Researcher: A glutamate on a surface loop marks the site on this target, a bacterial methyltransferase family protein. The binder is a nanobody, with residues numbered sequentially rather than by an antibody scheme.

Target: MLEISEKGIRLYAGDIPGNGRYTGLIGLSLNQENDTHIPCDLTTPPYPFDDNTVDFFQSEDVFEHIPYTALPAVFDEIFRILRPGALFRLSLPDYYCDVLYKRSVYDFNGNIVFDPLGGGTFEEPGHVWFPTFESVSKLISSSRFEKDGHVHYLHYYVDREQFVVKPIDYSMGYIQRTPDNDPRVSSPYRPMSLVVDLYKGMA

Starting nanobody: QVQLQESGGGLVQAGGSLRLSCAASGSDVSKYGVTWYRQAPGKQREWVATMIVSGKTYYASSVEGRFTLSRDNAKNTVYLQMNSLKPEDTAVYYCNLIESSKSYWGQGTQVTVSS

In silico complex, binder last:
């Protein structure tokens, strides 16, 4: 029995945070199973849902733990399960944010090779790639969301100095690491996460 | 270490029934959910049914009303009862269990439904 609320089936990648801001969601978890979490390995589609049955999907700080080359299949699977017109809200750490690039470890060419606060170790890191607008937009541009839907980038860095912040409607899905909600980036007001809303097309 | 073994597959006429078993060792099916998937030749793997730890069950629309999950904790086994089988149910059936952030798979059992 799939639980269907008045807002339909609303999914969250991973464990739902316990701070009261994430209500009406079902977590797709490797760690727990209960009334609000079902077992799901996000790296290995298919997910346990029929085509066109999910009304909302949110991923917050999860995809950087998935190998970049596996993400096209993840995007396709999220597209499959979403209803026409439904939202996929995606947020990832943006590595042009000073909070993130200053804490990172670099090679001699200036490329980030490890984020010690991204979990894991240098040899087996938690963050297995370091999102920027370029790397994320490349994934999205090849996805069905670009071809058979539409995409709204809300927060991102153009480079380490220039950025875009558009209003985020948090009633559609709460995001913790934004200048509205995270004091580390509230002054000056600037992105911490790359935030993008992806809609499945109506037809 | 967790091991899963599917059994109960075979050849059956359309309209017939089969019961698949997913026997676990190194894990406890009373503590972890089990999901069934299937894959026909040349097709992508598809979700069939899930039982979570509480015993709640969820079914793909293509099998709902025809397939039933059950669990025998004493035998550490989850069963998939498949009734009113159709030729389109022909596939290799796999069971899957997630424990300690790792996904474990059986080797599969073949189900063939003749018309």
């Amino acid at each position: 029995m799939l639980e269907i609320s008045e807002k339909g089936i609303r999914l969250y990648a991973g464990d739902i945070p316990g701070n009261g801001r994430y209500t009406g969601l079902i977590g797709l978890s490797l760690n727990q199973e209960n009334d609000t979490h079902i077992p799901c390995d996000l790296t290995t589609p298919p997910y346990p849902f029929d085509d066109n049955t999910v009304d909302f999907f949110q991923s917050e700080d999860v995809f950087e733990h998935i190998p970049y080359t596996a993400l096209p299949a993840v995007f396709d699977e999220i597209f499959r399960i979403l209803r026409p017109g439904a939202l996929f809200r995606l947020s990832l750490p943006d590595y042009y944010c000073d909070v993130l690039y200053k804490r990172s470890v670099y090679d001699f060419n200036g490329n980030i090779v490890f984020d010690p606060l991204g979990g894991g170790t240098f040899e087996e890191p938690g963050h297995v790639w370091f999102p920027t607008f370029e790397s994320v937009s490349k994934l999205i541009s090849s996805s069905r969301f670009e071809k058979d839907g539409h995409v709204h980038y809300l927060h991102y860095y153009v480079d380490r100095e220039q950025f875009v912040v558009k209003p985020i409607d948090y009633s559609m899905g709460y995001i913790q690491r934004t200048p509205d909600n995270d004091p580390r980036v509230s002054s000056p007001y600037r992105p911490m996460s790359l935030v993008v809303d992806l809609y499945k097309g109506m037809a | 270490q967790v091991q899963l073994q599917e059994s109960g597959g075979g050849l059956v006429q359309a309209g017939g029934s089969l019961r698949l078993s997913c026997a676990a060792s190194g894990s406890d099916v009373s503590k972890y959910g089990v999901t069934w998937y299937r894959q026909a030749p040349g097709k992508q793997r598809e979700w069939v049914a899930t039982m979570i730890v509480s015993g709640k069950t969820y079914y793909a629309s293509s099998v709902e009303g025809r397939f039933t999950l059950s669990r025998d904790n004493a035998k550490n086994t989850v069963y998939l009862q498949m009734n009113s089988l159709k030729p389109e149910d022909t596939a290799v059936y796999y069971c899957n269990l997630i424990e300690s952030s790792k996904s474990y798979w059986g080797q599969g059992t073949q189900v063939t439904v003749s018309s």

How do they meet?

Modeller: Every structure and binding effect here is computed, not measured. That glutamate, the target's Glu33, hydrogen-bonds to the binder's backbone in CDR1 and CDR2. CDR3 lies against the target's Leu30, Asn31 and Pro39 through Asp41, while the framework covers its loop from Pro46 to Asp50.

Researcher: Does the variant with aspartate in place of Tyr32, in CDR1, retain less affinity than the starting design?

Modeller: Yes, far less is predicted. The tyrosine only grazes the target's Glu33, and aspartate puts a negative charge beside it, so repulsion is the likely cause. The binder gains a hydrogen bond to the target's Leu2 but loses contacts with its Met1, Leu30 and Pro39.

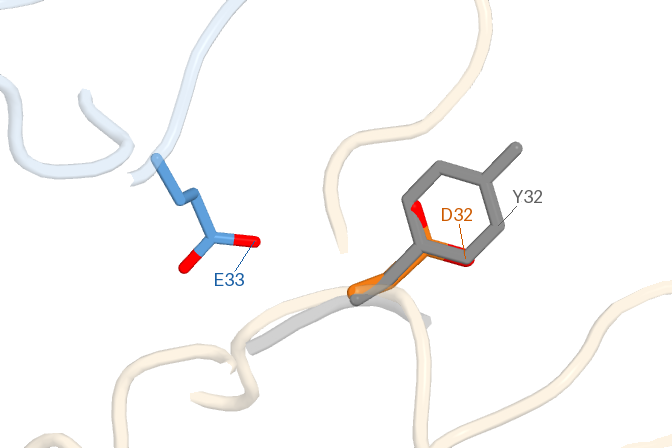
Aspartate in place of Tyr32 near Glu33, with the old side chain gray, the new one orange and the target's residues blue. Each close-up shows one of several predicted models, with close polar atoms joined by dashes; some don't hold up in repeat predictions, and the text doesn't count them.

Researcher: Does histidine in place of Tyr32 make it bind better?

Modeller: No, predicted binding stays about the same. One mostly uncharged ring replaces another, and both just brush the target's Glu33. The binder's Ile52 loses its packing on the target's Pro39, apparently at little cost.

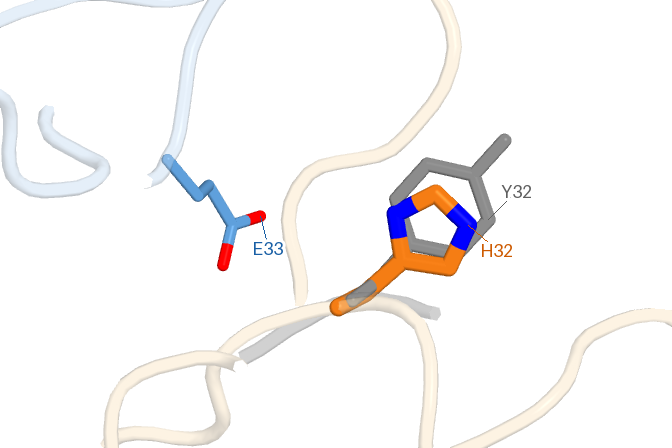
Histidine in place of Tyr32, with the target's Glu33.

Researcher: Should lysine in place of Ser101, in CDR3, count as a gain of binding?

Modeller: No, it is predicted to lose binding. Serine rests on the target's Leu30 and hydrogen-bonds to its Asn31. Lysine touches both but makes no such bond, which may explain the loss. Packing by the binder's Ile52 and Ser103 also disappears.

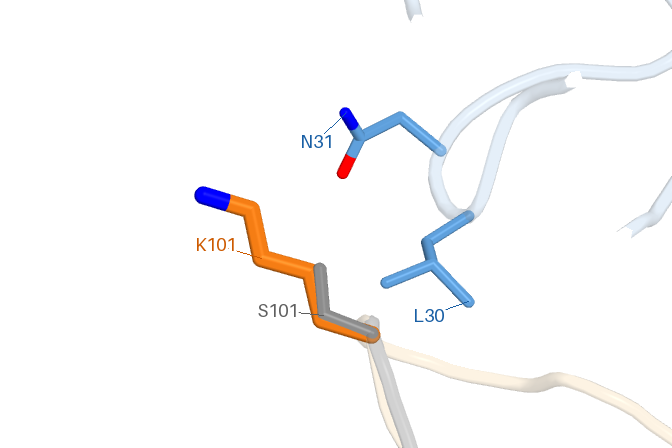
Lysine in place of Ser101, with the target's Leu30 and Asn31.

Researcher: Where does phenylalanine in place of Ile98, also in CDR3, stand against the best design so far?

Modeller: Far behind in predicted binding. Isoleucine nestles against the target's Leu30, Pro39, Cys40 and Asp41. With phenylalanine the complex cannot be modelled reliably, so there are no new contacts to interpret. The spot may need isoleucine's compact shape as well as its hydrophobicity.

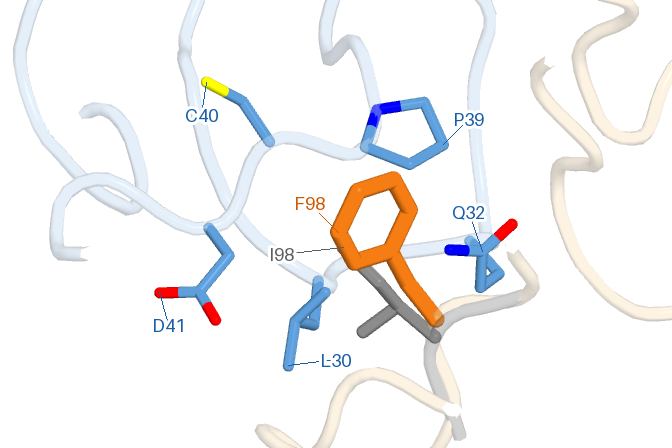
Phenylalanine in place of Ile98, with the target's Leu30, Pro39, Cys40 and Asp41.

Researcher: What does aspartate in place of Ser101 do to complex formation?

Modeller: It is predicted to disfavor it. Aspartate hardly reaches the target's Leu30, the bond to its Asn31 is gone, and the binder's Ile52 again leaves the target's Pro39. Both charges now fare worse at this position, suggesting that serine's small, neutral hydroxyl is what suits it.

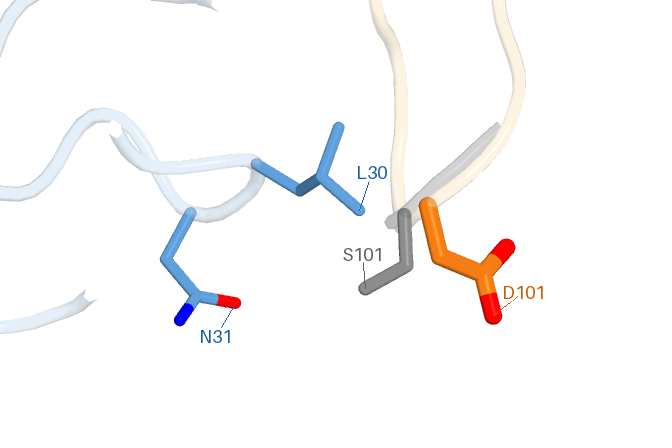
Aspartate in place of Ser101, with the target's Leu30 and Asn31.

Researcher: Would serine in place of Gly33, in CDR1, compromise the binder's hold?

Modeller: Yes, severely, by the prediction. The glycine's backbone hydrogen-bonds to the target's Glu33, whereas the serine variant has no dependable modelled arrangement. Such a close approach may leave no room for a side chain, or may need a backbone shape that glycine adopts most easily.

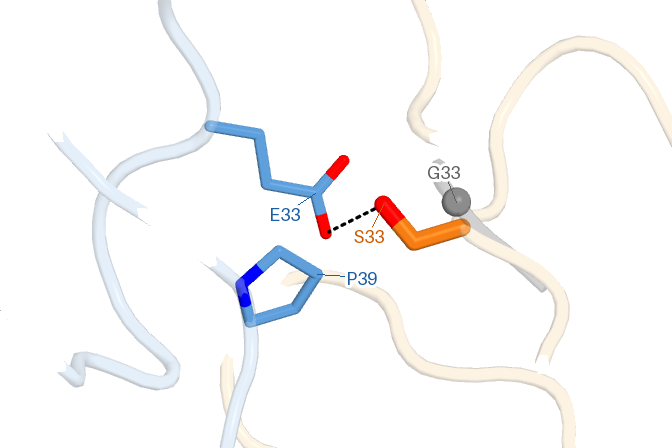
Serine in place of Gly33, with the target's Glu33 and Pro39.

Researcher: Does the variant with arginine in place of Tyr32 retain less affinity than the best design so far?

Modeller: No, it is predicted to hold more, and it becomes the best design so far. Arginine only skims the target's Glu33, as tyrosine does, so direct contacts don't explain the gain. Longer-range attraction would fit all three mutations here: negative is much worse, roughly neutral is level, and positive is better. Arg32 carries forward.

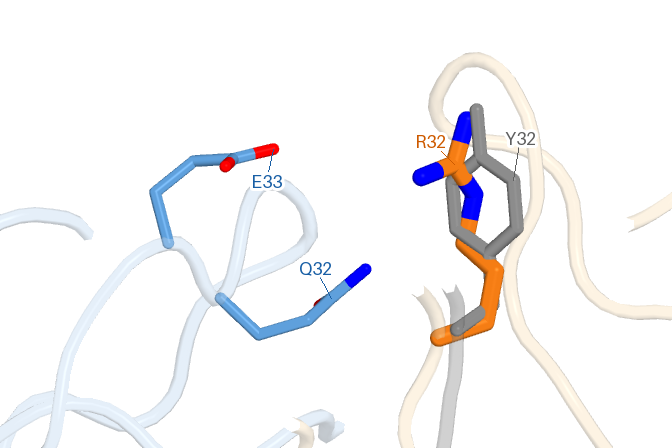
Arginine in place of Tyr32, with the target's Gln32 and Glu33.

Researcher: Does phenylalanine in place of Ser103, in CDR3, improve binding?

Modeller: No, predicted binding is far worse. Serine touches only the target's Asp41, while the ring spreads across its Leu30, Pro39, Cys40 and Asp41. The added contact doesn't account for a loss, though the ring may crowd the binder's Ile98, which uses the same patch.

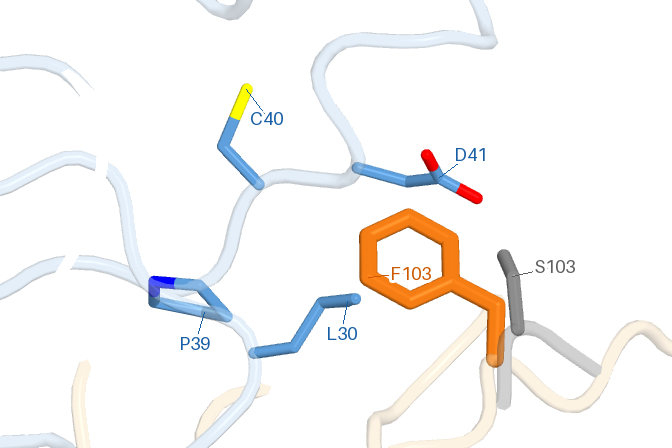
Phenylalanine in place of Ser103, with the target's Leu30, Pro39, Cys40 and Asp41.

Researcher: Is alanine in place of Gly33 a gain-of-binding mutation?

Modeller: No, a large loss is predicted. In the Arg32 design, glycine lightly touches the target's Pro39. Alanine packs against that proline and bonds through its backbone to the target's Glu33, which the binder's Ile52 now contacts too. These contacts look helpful and leave the loss unexplained. As with serine, tight space or backbone strain is plausible.

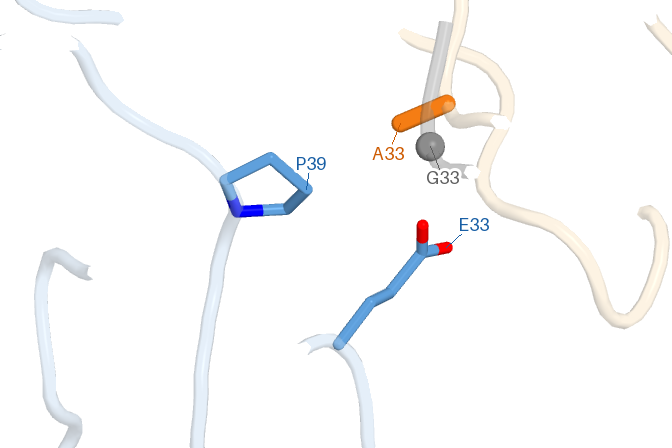
Alanine in place of Gly33, with the target's Glu33 and Pro39.

Researcher: Where does lysine in place of Ser103 stand relative to the best design so far?

Modeller: Behind it in predicted binding. Serine's contact with the target's Asp41 gives way to a hydrogen bond with its Thr44, and the binder's Tyr37 gains one to the backbone of the target's Pro46. No salt bridge forms with the aspartate. Together with phenylalanine, this suggests the position prefers a small residue.

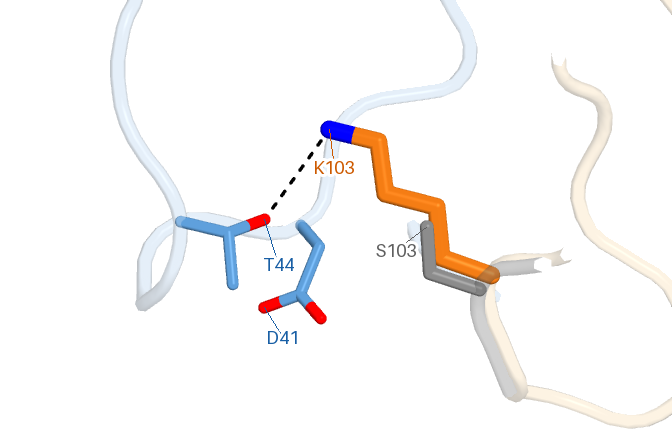
Lysine in place of Ser103, with the target's Asp41 and Thr44.

Researcher: How does arginine in place of Gly33 affect complex formation?

Modeller: It is predicted to disfavor it strongly. Glycine's light touch on the target's Pro39 is replaced by no trustworthy pose at all. Serine, alanine and arginine all fare badly, so having any side chain here seems to be the problem, even a positive one near the target's Glu33.

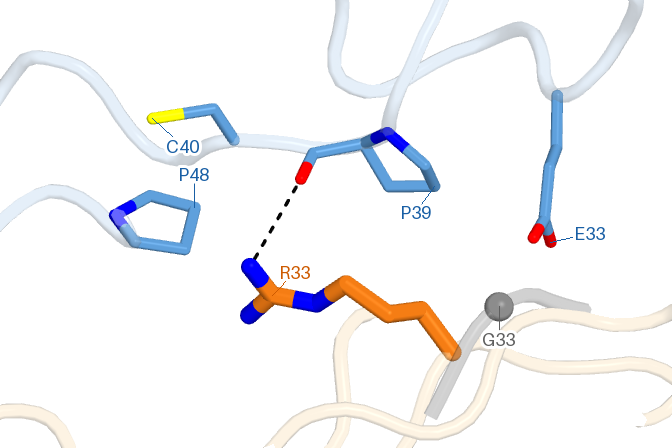
Arginine in place of Gly33, with the target's Glu33, Pro39, Cys40 and Pro48.

Researcher: Would lysine in place of Ile98 loosen the hold?

Modeller: Yes, the modelled hold is far weaker. Lysine keeps isoleucine's contacts with the target's Leu30, Pro39 and Cys40 and adds Asp41, but without a salt bridge. Placing a charge on this largely nonpolar patch is probably costly, and like phenylalanine, lysine lacks isoleucine's compact, branched shape.

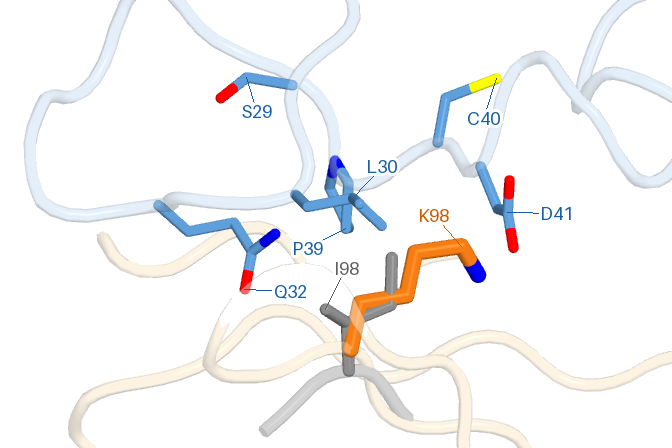
Lysine in place of Ile98, with the target's Leu30, Pro39, Cys40 and Asp41.

Researcher: Does the variant with glutamate in place of Ser54, in CDR2, retain less affinity?

Modeller: Yes, it is predicted to retain less. Serine sits at the fringe of the target's Asp35, and glutamate brings a like charge close to it. Repulsion from this acidic loop is the likely reason, as with aspartate at binder position 32.

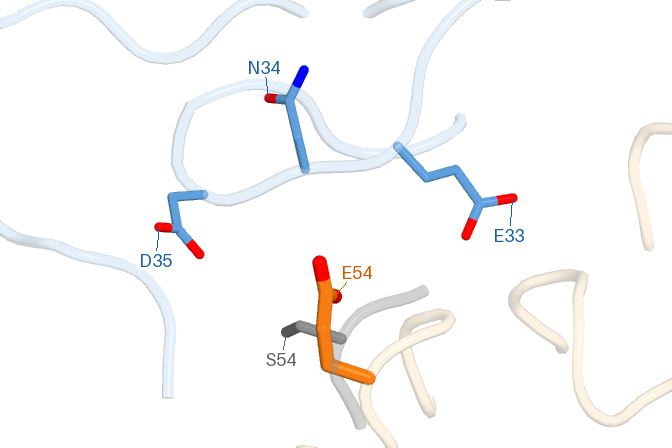
Glutamate in place of Ser54, with the target's Glu33, Asn34 and Asp35.

Researcher: Does phenylalanine in place of Thr57, in CDR2, make it bind better?

Modeller: No, predicted binding is about the same. In the best design so far, threonine has no consistent contact with the target, and the ring merely grazes the target's Met1. It probably buries too little surface to matter.

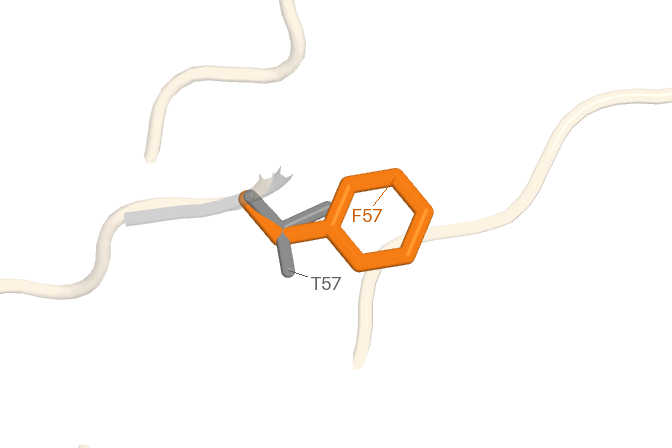
Phenylalanine in place of Thr57, with no target residue near enough to be drawn.

Researcher: Should phenylalanine in place of Lys56, also in CDR2, count as a gain of binding?

Modeller: Yes, it gains predicted binding and becomes the best design so far. Lysine's salt bridge to the target's Asp35 is lost, and the ring packs on the target's Leu2 instead. The binder's Ile52 joins it there, while its Tyr58 settles against the target's Pro48 and hydrogen-bonds to that backbone. This hydrophobic cluster plausibly outweighs a salt bridge that competes with water. Phe56 carries forward alongside Arg32.

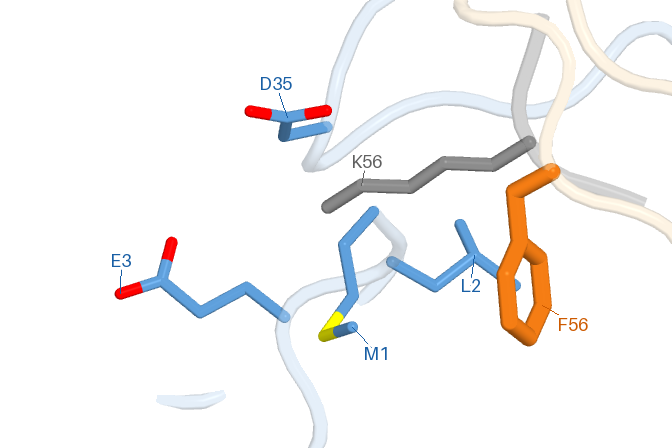
Phenylalanine in place of Lys56, with the target's Met1, Leu2, Glu3 and Asp35.

Researcher: Where does serine in place of Tyr59, in CDR2, stand against that design?

Modeller: About level in predicted binding. Tyrosine scarcely meets the target's Asp50, and serine makes no lasting contact, so there seems to be little to lose. Tyr59 stays.

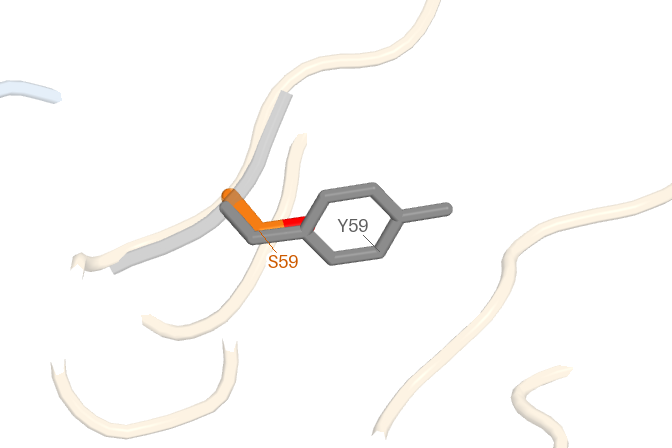
Serine in place of Tyr59, with no target residue near enough to be drawn.

Researcher: Which design is best overall?

Modeller: The one with arginine in place of Tyr32 and phenylalanine in place of Lys56. It is predicted to bind far better than the starting design, and its interface is modelled with confidence.

Final nanobody: QVQLQESGGGLVQAGGSLRLSCAASGSDVSKRGVTWYRQAPGKQREWVATMIVSGFTYYASSVEGRFTLSRDNAKNTVYLQMNSLKPEDTAVYYCNLIESSKSYWGQGTQVTVSS

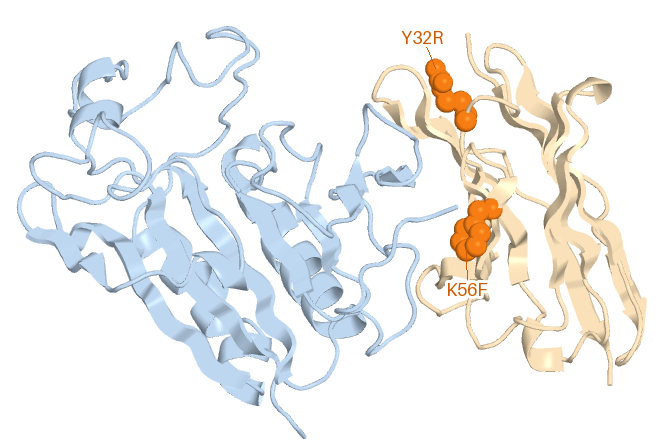
The whole final complex, with the target pale blue, the binder pale orange and the side chains of Arg32 and Phe56 as orange spheres.

Researcher: What does this target want from a binder?

Modeller: The predictions favor a close fit at the center: glycine at binder position 33, its backbone bonded to the target's Glu33, and isoleucine at 98 against the target's Leu30, Pro39 and Cys40. They favor serine at 101 for its bond to the target's Asn31, and a small residue at 103. Around that center, they favor a positive side chain at 32 and an aromatic one at 56, sharing the target's Leu2 with the binder's Ile52.

The binder's Tyr37, Arg45, Trp47, Tyr58 and Ser61 cover the target's loop from Pro45 to Asp50, and its Val53 rests on the target's Glu33, though no variant tests those positions. Binder positions 57 and 59 tolerate the mutations tried.

The predictions argue against acidic residues at binder positions 32 and 54, any side chain at 33, charge at 98 or 101, and extra bulk at 98 or 103, even when it adds contacts.